Student: The binder covers a strand edge and neighbouring helices on a UspA domain-containing protein from octopus.
Target: MAMTGEKRNVILAMDGSEHSNFALEFYKRNIYHPRDKVIAVHVPEYHKLQNSPSVITADADNLSEVFKEESGRIQKNVDTIKKRLDDAGLPDAEVKIIAGKPGEAIVHASQEEQAHLIVTGTRGLGTIRRTLVGSVSDYVLHHANVPVLICRHKSH
Starting minibinder, 65 residues: VSESWKSYLIPYNPEEYEVSKEILEEQAALLEKALKRDAGGKAEIKVEVSPYLDGNYALDVKIRE

Predicted starting complex, target first:
Amino acid sequence: MAMTGEKRNVILAMDGSEHSNFALEFYKRNIYHPRDKVIAVHVPEYHKLQNSPSVITADADNLSEVFKEESGRIQKNVDTIKKRLDDAGLPDAEVKIIAGKPGEAIVHASQEEQAHLIVTGTRGLGTIRRTLVGSVSDYVLHHANVPVLICRHKSH
Amino acid sequence: VSESWKSYLIPYNPEEYEVSKEILEEQAALLEKALKRDAGGKAEIKVEVSPYLDGNYALDVKIRE
């Protein structure tokens, strides 16, 4: 795709939840510019490869087997995220998978992609929460060097 | 859609245990070899060690079918 003029790199934090989907829809409806380069960042919840002693003790067959098992489960999440991006009118958005702590992963991706904006949702209202910002969004807000849009979705 | 590279970035947590870059490079080479063998030539596979936040390292697994 040939593009001219300035473009804006945008990180979308996506975990497949209703909160992240609300943030995607809000961004697309209210913020999106056609020249935006959109990178959806998914941080999987399981981390056997990151925390497994086998990474340190070097059995390559075990590493390959664990990697294949985890990547297979991750692919279903990626497919869901891609479908939501397509449905929102962003079929060209890139999806990046980063294992580990979600806040750190999102900040890292914003630095690697030279992001101009990070878009994230919040967790829904839990019983007796003092803030509407989840721990991931809170970390991103305090550690990112670029604007952060936190999209609140009212619980029903 | 072009050929789809899938990139899995797996940073290590130095607070839980220390892993040298050299050990990670050895692990990356072993994993790449095993994944290439298992793919039987049907996928392009690269496994590298990349810098990560605060002087940490990450294992970067890239696969393209």

Tutor: Structures and outcomes here are computed, not measured. Each trial edits the binder and is compared with the incumbent, the best design so far.

Student: Does Y17K, L30I, D38T gain or lose affinity?

Tutor: It is predicted to lose affinity, and its placement is uncertain. Y17 lay against target I56, and L30 grazed target A58 and A60. D38 hydrogen-bonded to target S64 and made a salt bridge with K68, which neutral threonine cannot do. Any of the three could be responsible.

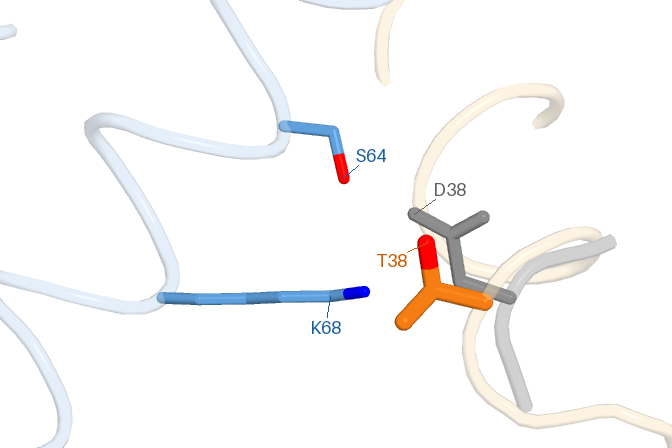
D38T overlaid on the earlier pose near target S64 and K68, with the old side chain gray, the new orange and target residues blue. Each close-up shows one of several predicted models, with close polar atoms joined by dashes; the description keeps to bonds found in a majority of the models.

Student: How would the binder fare with S4R, S7T, L9I?

Tutor: Likely far better, and this becomes the incumbent. R4 now brushes target P91 and D92. T7 gains backbone hydrogen bonding to target I97, while I9 keeps leucine's backbone bonds to I97 and A99. Threonine and isoleucine are beta-branched and favor strands, which may steady this pairing.

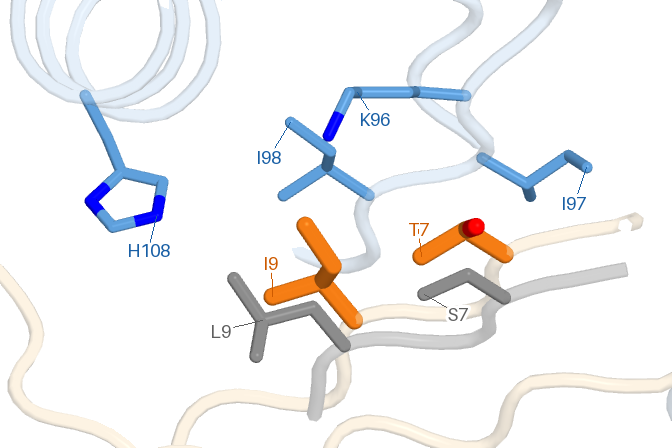
L9I and S7T beside target K96, I97, I98 and H108.

Student: Does L31A enhance binding?

Tutor: No, predicted binding is greatly diminished, with no reliable docking. L31 reached from the binder's helix to target L63 and S64. Alanine is probably too short to fill that space.

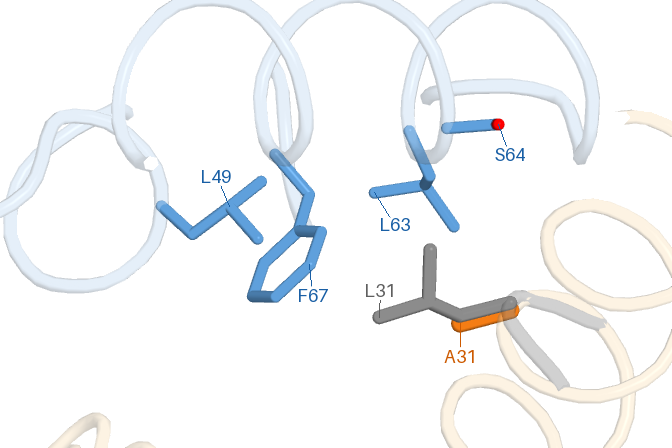
L31A overlaid on the earlier pose near target L63, S64 and F67.

Student: Is I23Q, L35K, L53T worse than the incumbent?

Tutor: Yes, far worse in prediction, and the pose is unresolved. I23 had no regular target contact, but L35 rested against target S64 and F67, and L53 against E104, V107 and H108. Making all three polar may cost hydrophobic contact or unsettle the fold.

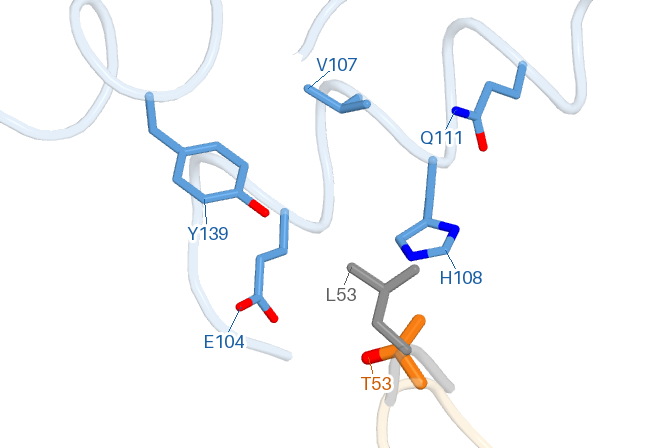
L53T near target E104, V107 and H108.

Student: Is P11R, Y12W a gain, a loss or neutral?

Tutor: A large predicted loss. P11 touched target A99 and hydrogen-bonded through its backbone to Q50; arginine only skims them. W12 keeps target V55 and trades Q50 for I56. Losing proline's rigidity may matter, as may tryptophan's bulk.

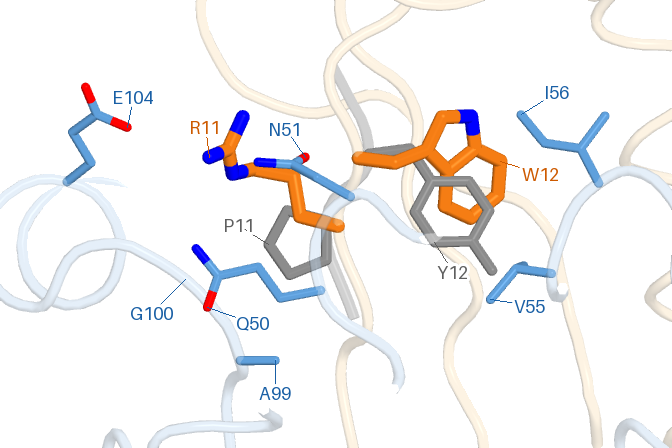
P11R and Y12W near target Q50, V55, I56 and A99.

Student: What does T7N do to target engagement?

Tutor: Probably weakens it. The backbone bonding to target I97 fades to a glancing contact. Asparagine favors strands less than threonine, so the side chain plausibly matters by shaping the backbone.

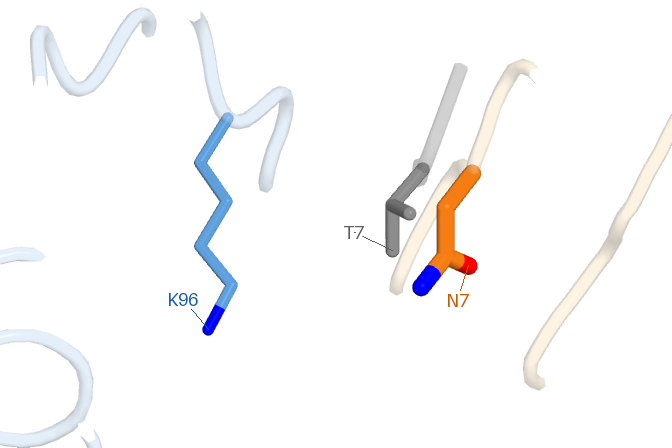
T7N beside target K96.

Student: Does Y12D, P51Q gain or lose affinity?

Tutor: It loses much of its predicted affinity and has no dependable pose. Y12 covered target Q50 and V55, whereas P51 only grazed H108. Small, charged aspartate seems a poor replacement for that ring, though P51Q may contribute.

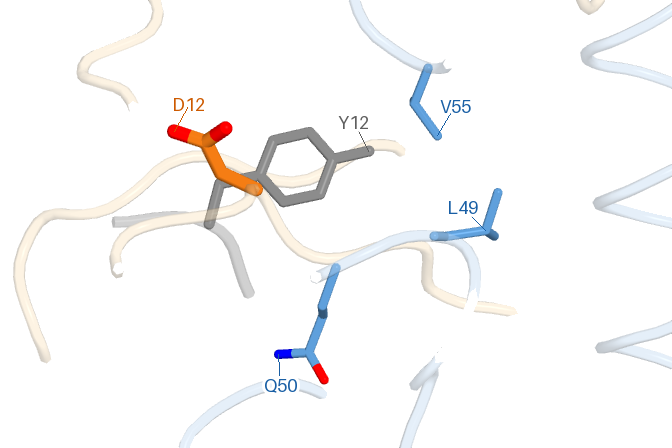
Y12D near target L49, Q50 and V55.

Student: How would E18G, E26K fare?

Tutor: Likely better, so both are carried forward. Neither position holds a target contact before or after. Elsewhere, Y17 gains a hydrogen bond to the backbone of target Q50, and L24 meets target I56. The effect appears indirect, perhaps through loop flexibility or overall charge.

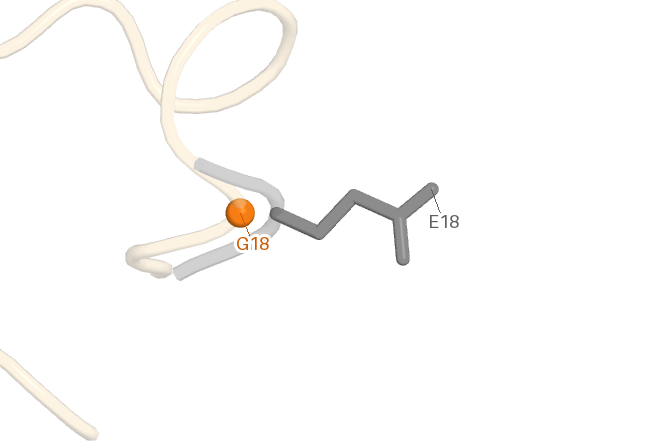
E18G, with no target residue close enough to draw.

Student: Is binding enhanced by Y8I, I9L, R37K?

Tutor: No, it is predicted to fall sharply, leaving the pose uncertain. Y8 spanned target F67, S71 and I97, I9 paired with the target strand, and R37 made a salt bridge with target D61. Leucine at 9 and lysine at 37 keep similar chemistry, so I suspect the missing ring, without proof.

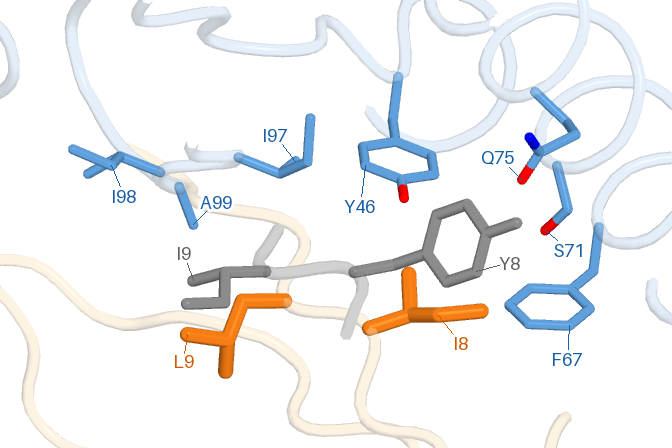
Y8I and I9L near target F67, S71, I97 and I98.

Student: Is Y12K worse?

Tutor: Yes, far worse by prediction. In this incumbent, Y12 hydrogen-bonds to the backbone of target L49 and contacts L49, Q50 and I56. Lysine merely brushes target Q50 and N51. A flexible, charged chain apparently cannot replace a ring on this partly hydrophobic patch.

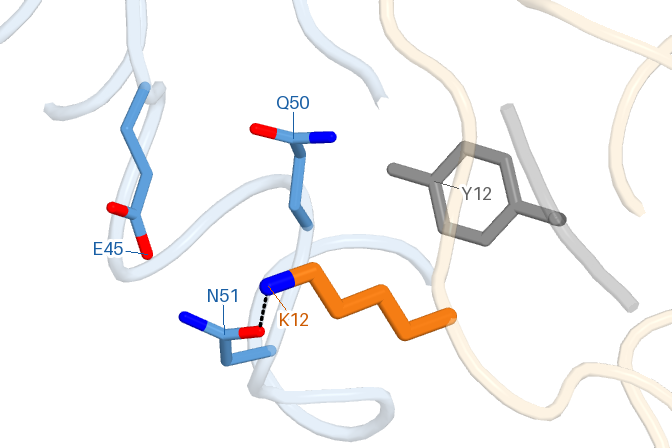
Y12K near target Q50 and N51, with the old binder overlaid on the new pose.

Student: Gain, loss or neutral for T7K, Q27K?

Tutor: A large computed loss, and the binder shifts. Positions 7 and 9 both lose their backbone bonds to target I97. Q27 hydrogen-bonded to the backbone of target I56 and A58; K27 reaches that of L49 and S52 instead. The broken strand pairing is a plausible cause.

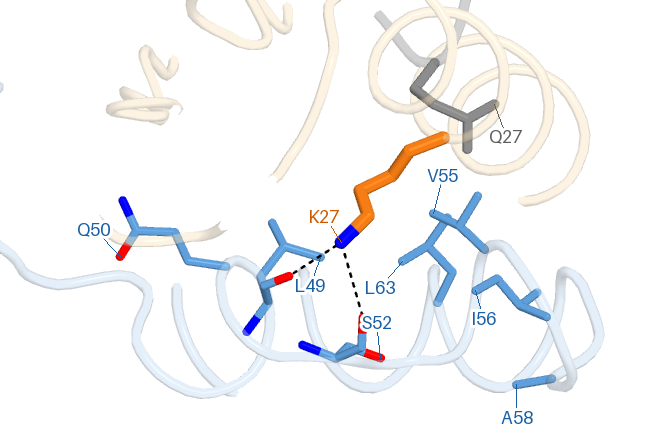
Q27K near target L49, S52, I56 and A58.

Student: What follows from Y8F, L35A, L53F?

Tutor: Probably much weaker engagement. F8 retains tyrosine's contacts with target F67, S71 and I97. A35, however, gives up target F67 and K68 and scarcely reaches S64, while F53 loses target V107. The contacts point toward those two edits.

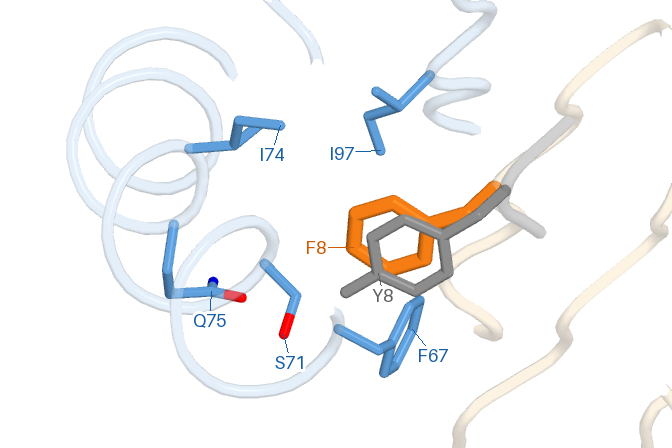
Y8F beside target F67, S71 and I97.

Student: Does I9L, Y17F, L53Y gain or lose affinity?

Tutor: It is expected to lose heavily. L9 keeps the strand bonds. F17 lacks the hydroxyl and loses the bond to target Q50. Y53 hydrogen-bonds to target E104 but leaves V107 and H108, so a new polar bond may not repay lost packing.

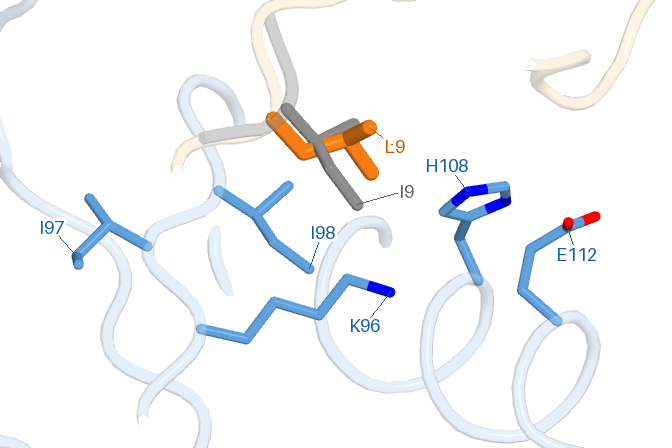
I9L near target K96, I97 and I98.

Student: How would K6R, I10L, Q27A fare?

Tutor: Likely worse. R6 keeps the hydrogen bond to target Q75 but approaches the like-charged target K82. L10 retains target L49 while losing H47, Q50 and A99. A27 cannot reproduce glutamine's bonds to the backbone of target I56 and A58. Each could cost something.

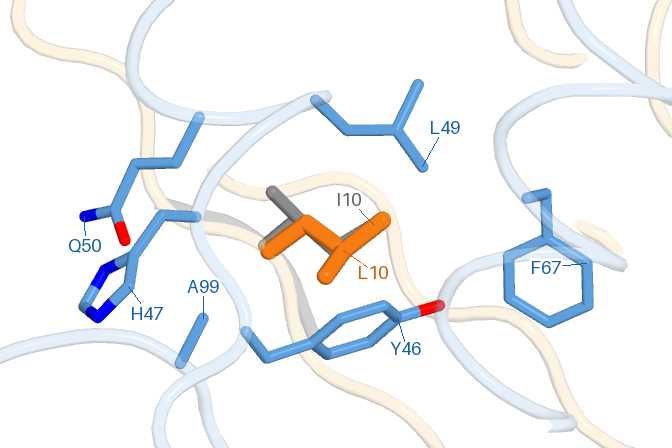
I10L near target H47, L49, Q50 and A99.

Student: Does Y8R, I9L enhance binding?

Tutor: No, modelled binding is greatly diminished, and no trustworthy pose emerges. Arginine would put a charge where Y8 lay between target F67 and I97. That seems likelier to hurt than leucine, which has made the strand bonds in other designs.

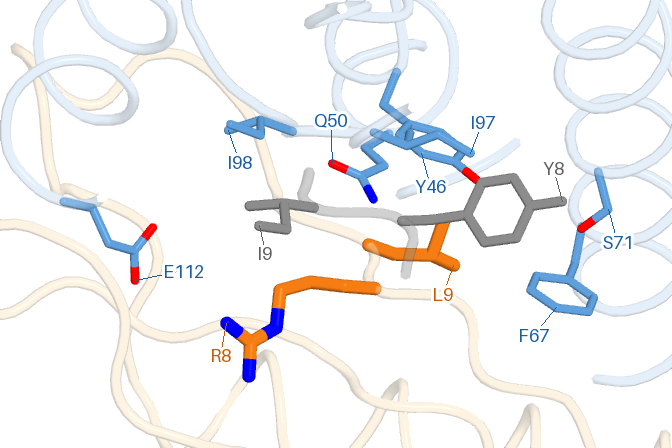
Y8R and I9L near target F67, S71, I97 and I98.

Student: Is K6V worse?

Tutor: No, it is predicted to be better, and becomes the incumbent. Lysine's hydrogen bond to target Q75 gives way to valine's contact with target V95, and binder W5 gains backbone bonding to V95. A hydrophobic, strand-favoring residue seems to lengthen the pairing.

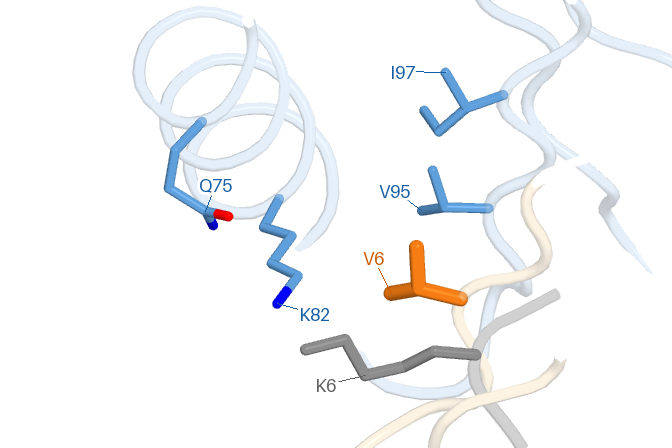
K6V near target Q75, K82, V95 and I97.

Student: Gain, loss or neutral for I10Y, Y17E, Q27K?

Tutor: A predicted gain, and all three are kept. Position 10 moves from target L49 and Q50 to V55, I56 and F67, a hydrophobic cluster that should suit a ring. E17 gives up target Q50 and touches I56. K27 preserves glutamine's bonds to the backbone of target I56 and A58. Q27K also appeared in a losing trial, so its effect may depend on its companions.

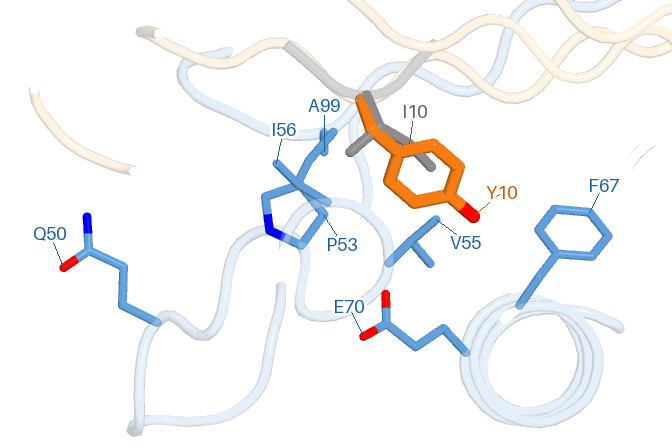
I10Y near target V55, I56 and F67.

Student: What do L24A, L30I, Y52R do to engagement?

Tutor: Probably weaken it greatly; the binder's placement becomes uncertain. L24 contacted target I56, L30 grazed A60, and Y52 lay across target I98 and H108. Shrinking one hydrophobic side chain and replacing a ring with a charge could both hurt.

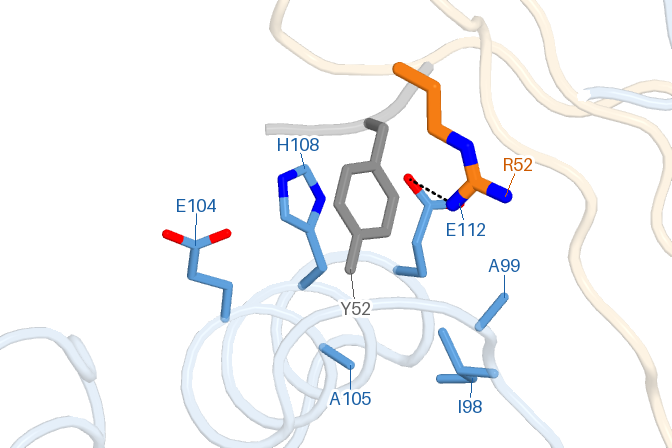
Y52R near target I98 and H108.

Student: Which design is best overall?

Tutor: The one carrying S4R, K6V, S7T, L9I, I10Y, Y17E, E18G, E26K and Q27K. It is predicted to bind far better than the start, with a confidently modelled interface.
Final binder: VSERWVTYIYPYNPEEEGVSKEILEKKAALLEKALKRDAGGKAEIKVEVSPYLDGNYALDVKIRE

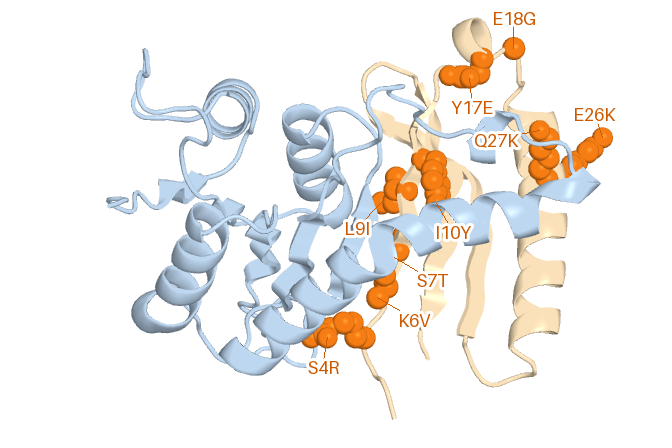
The final complex, with the target pale blue, the binder pale orange and changed side chains as orange spheres.

Student: What does this target want from a binder?

Tutor: The predictions favor a strand paired with target V95, I97 and A99, with beta-branched residues at binder positions 6, 7 and 9. Beside it, R4 forms a salt bridge with target D86.

They also favor hydrophobic cover: rings at binder 8 and 10 against target F67, Y12 by target I56, and leucines at 31 and 35 along the target helix from L63 to F67. Binder Y52 and L53 cover target I98, E104 and H108. At the edges, a long hydrogen-bond donor at binder 27 meets the backbone of target I56 and A58, and D38 pairs with target K68.

They disfavor asparagine at binder 7, lysine at 12 and alanine at 31, each tested alone. Combined edits also caution against shrinking the other hydrophobic contacts or replacing the rings at 8 and 52 with charges.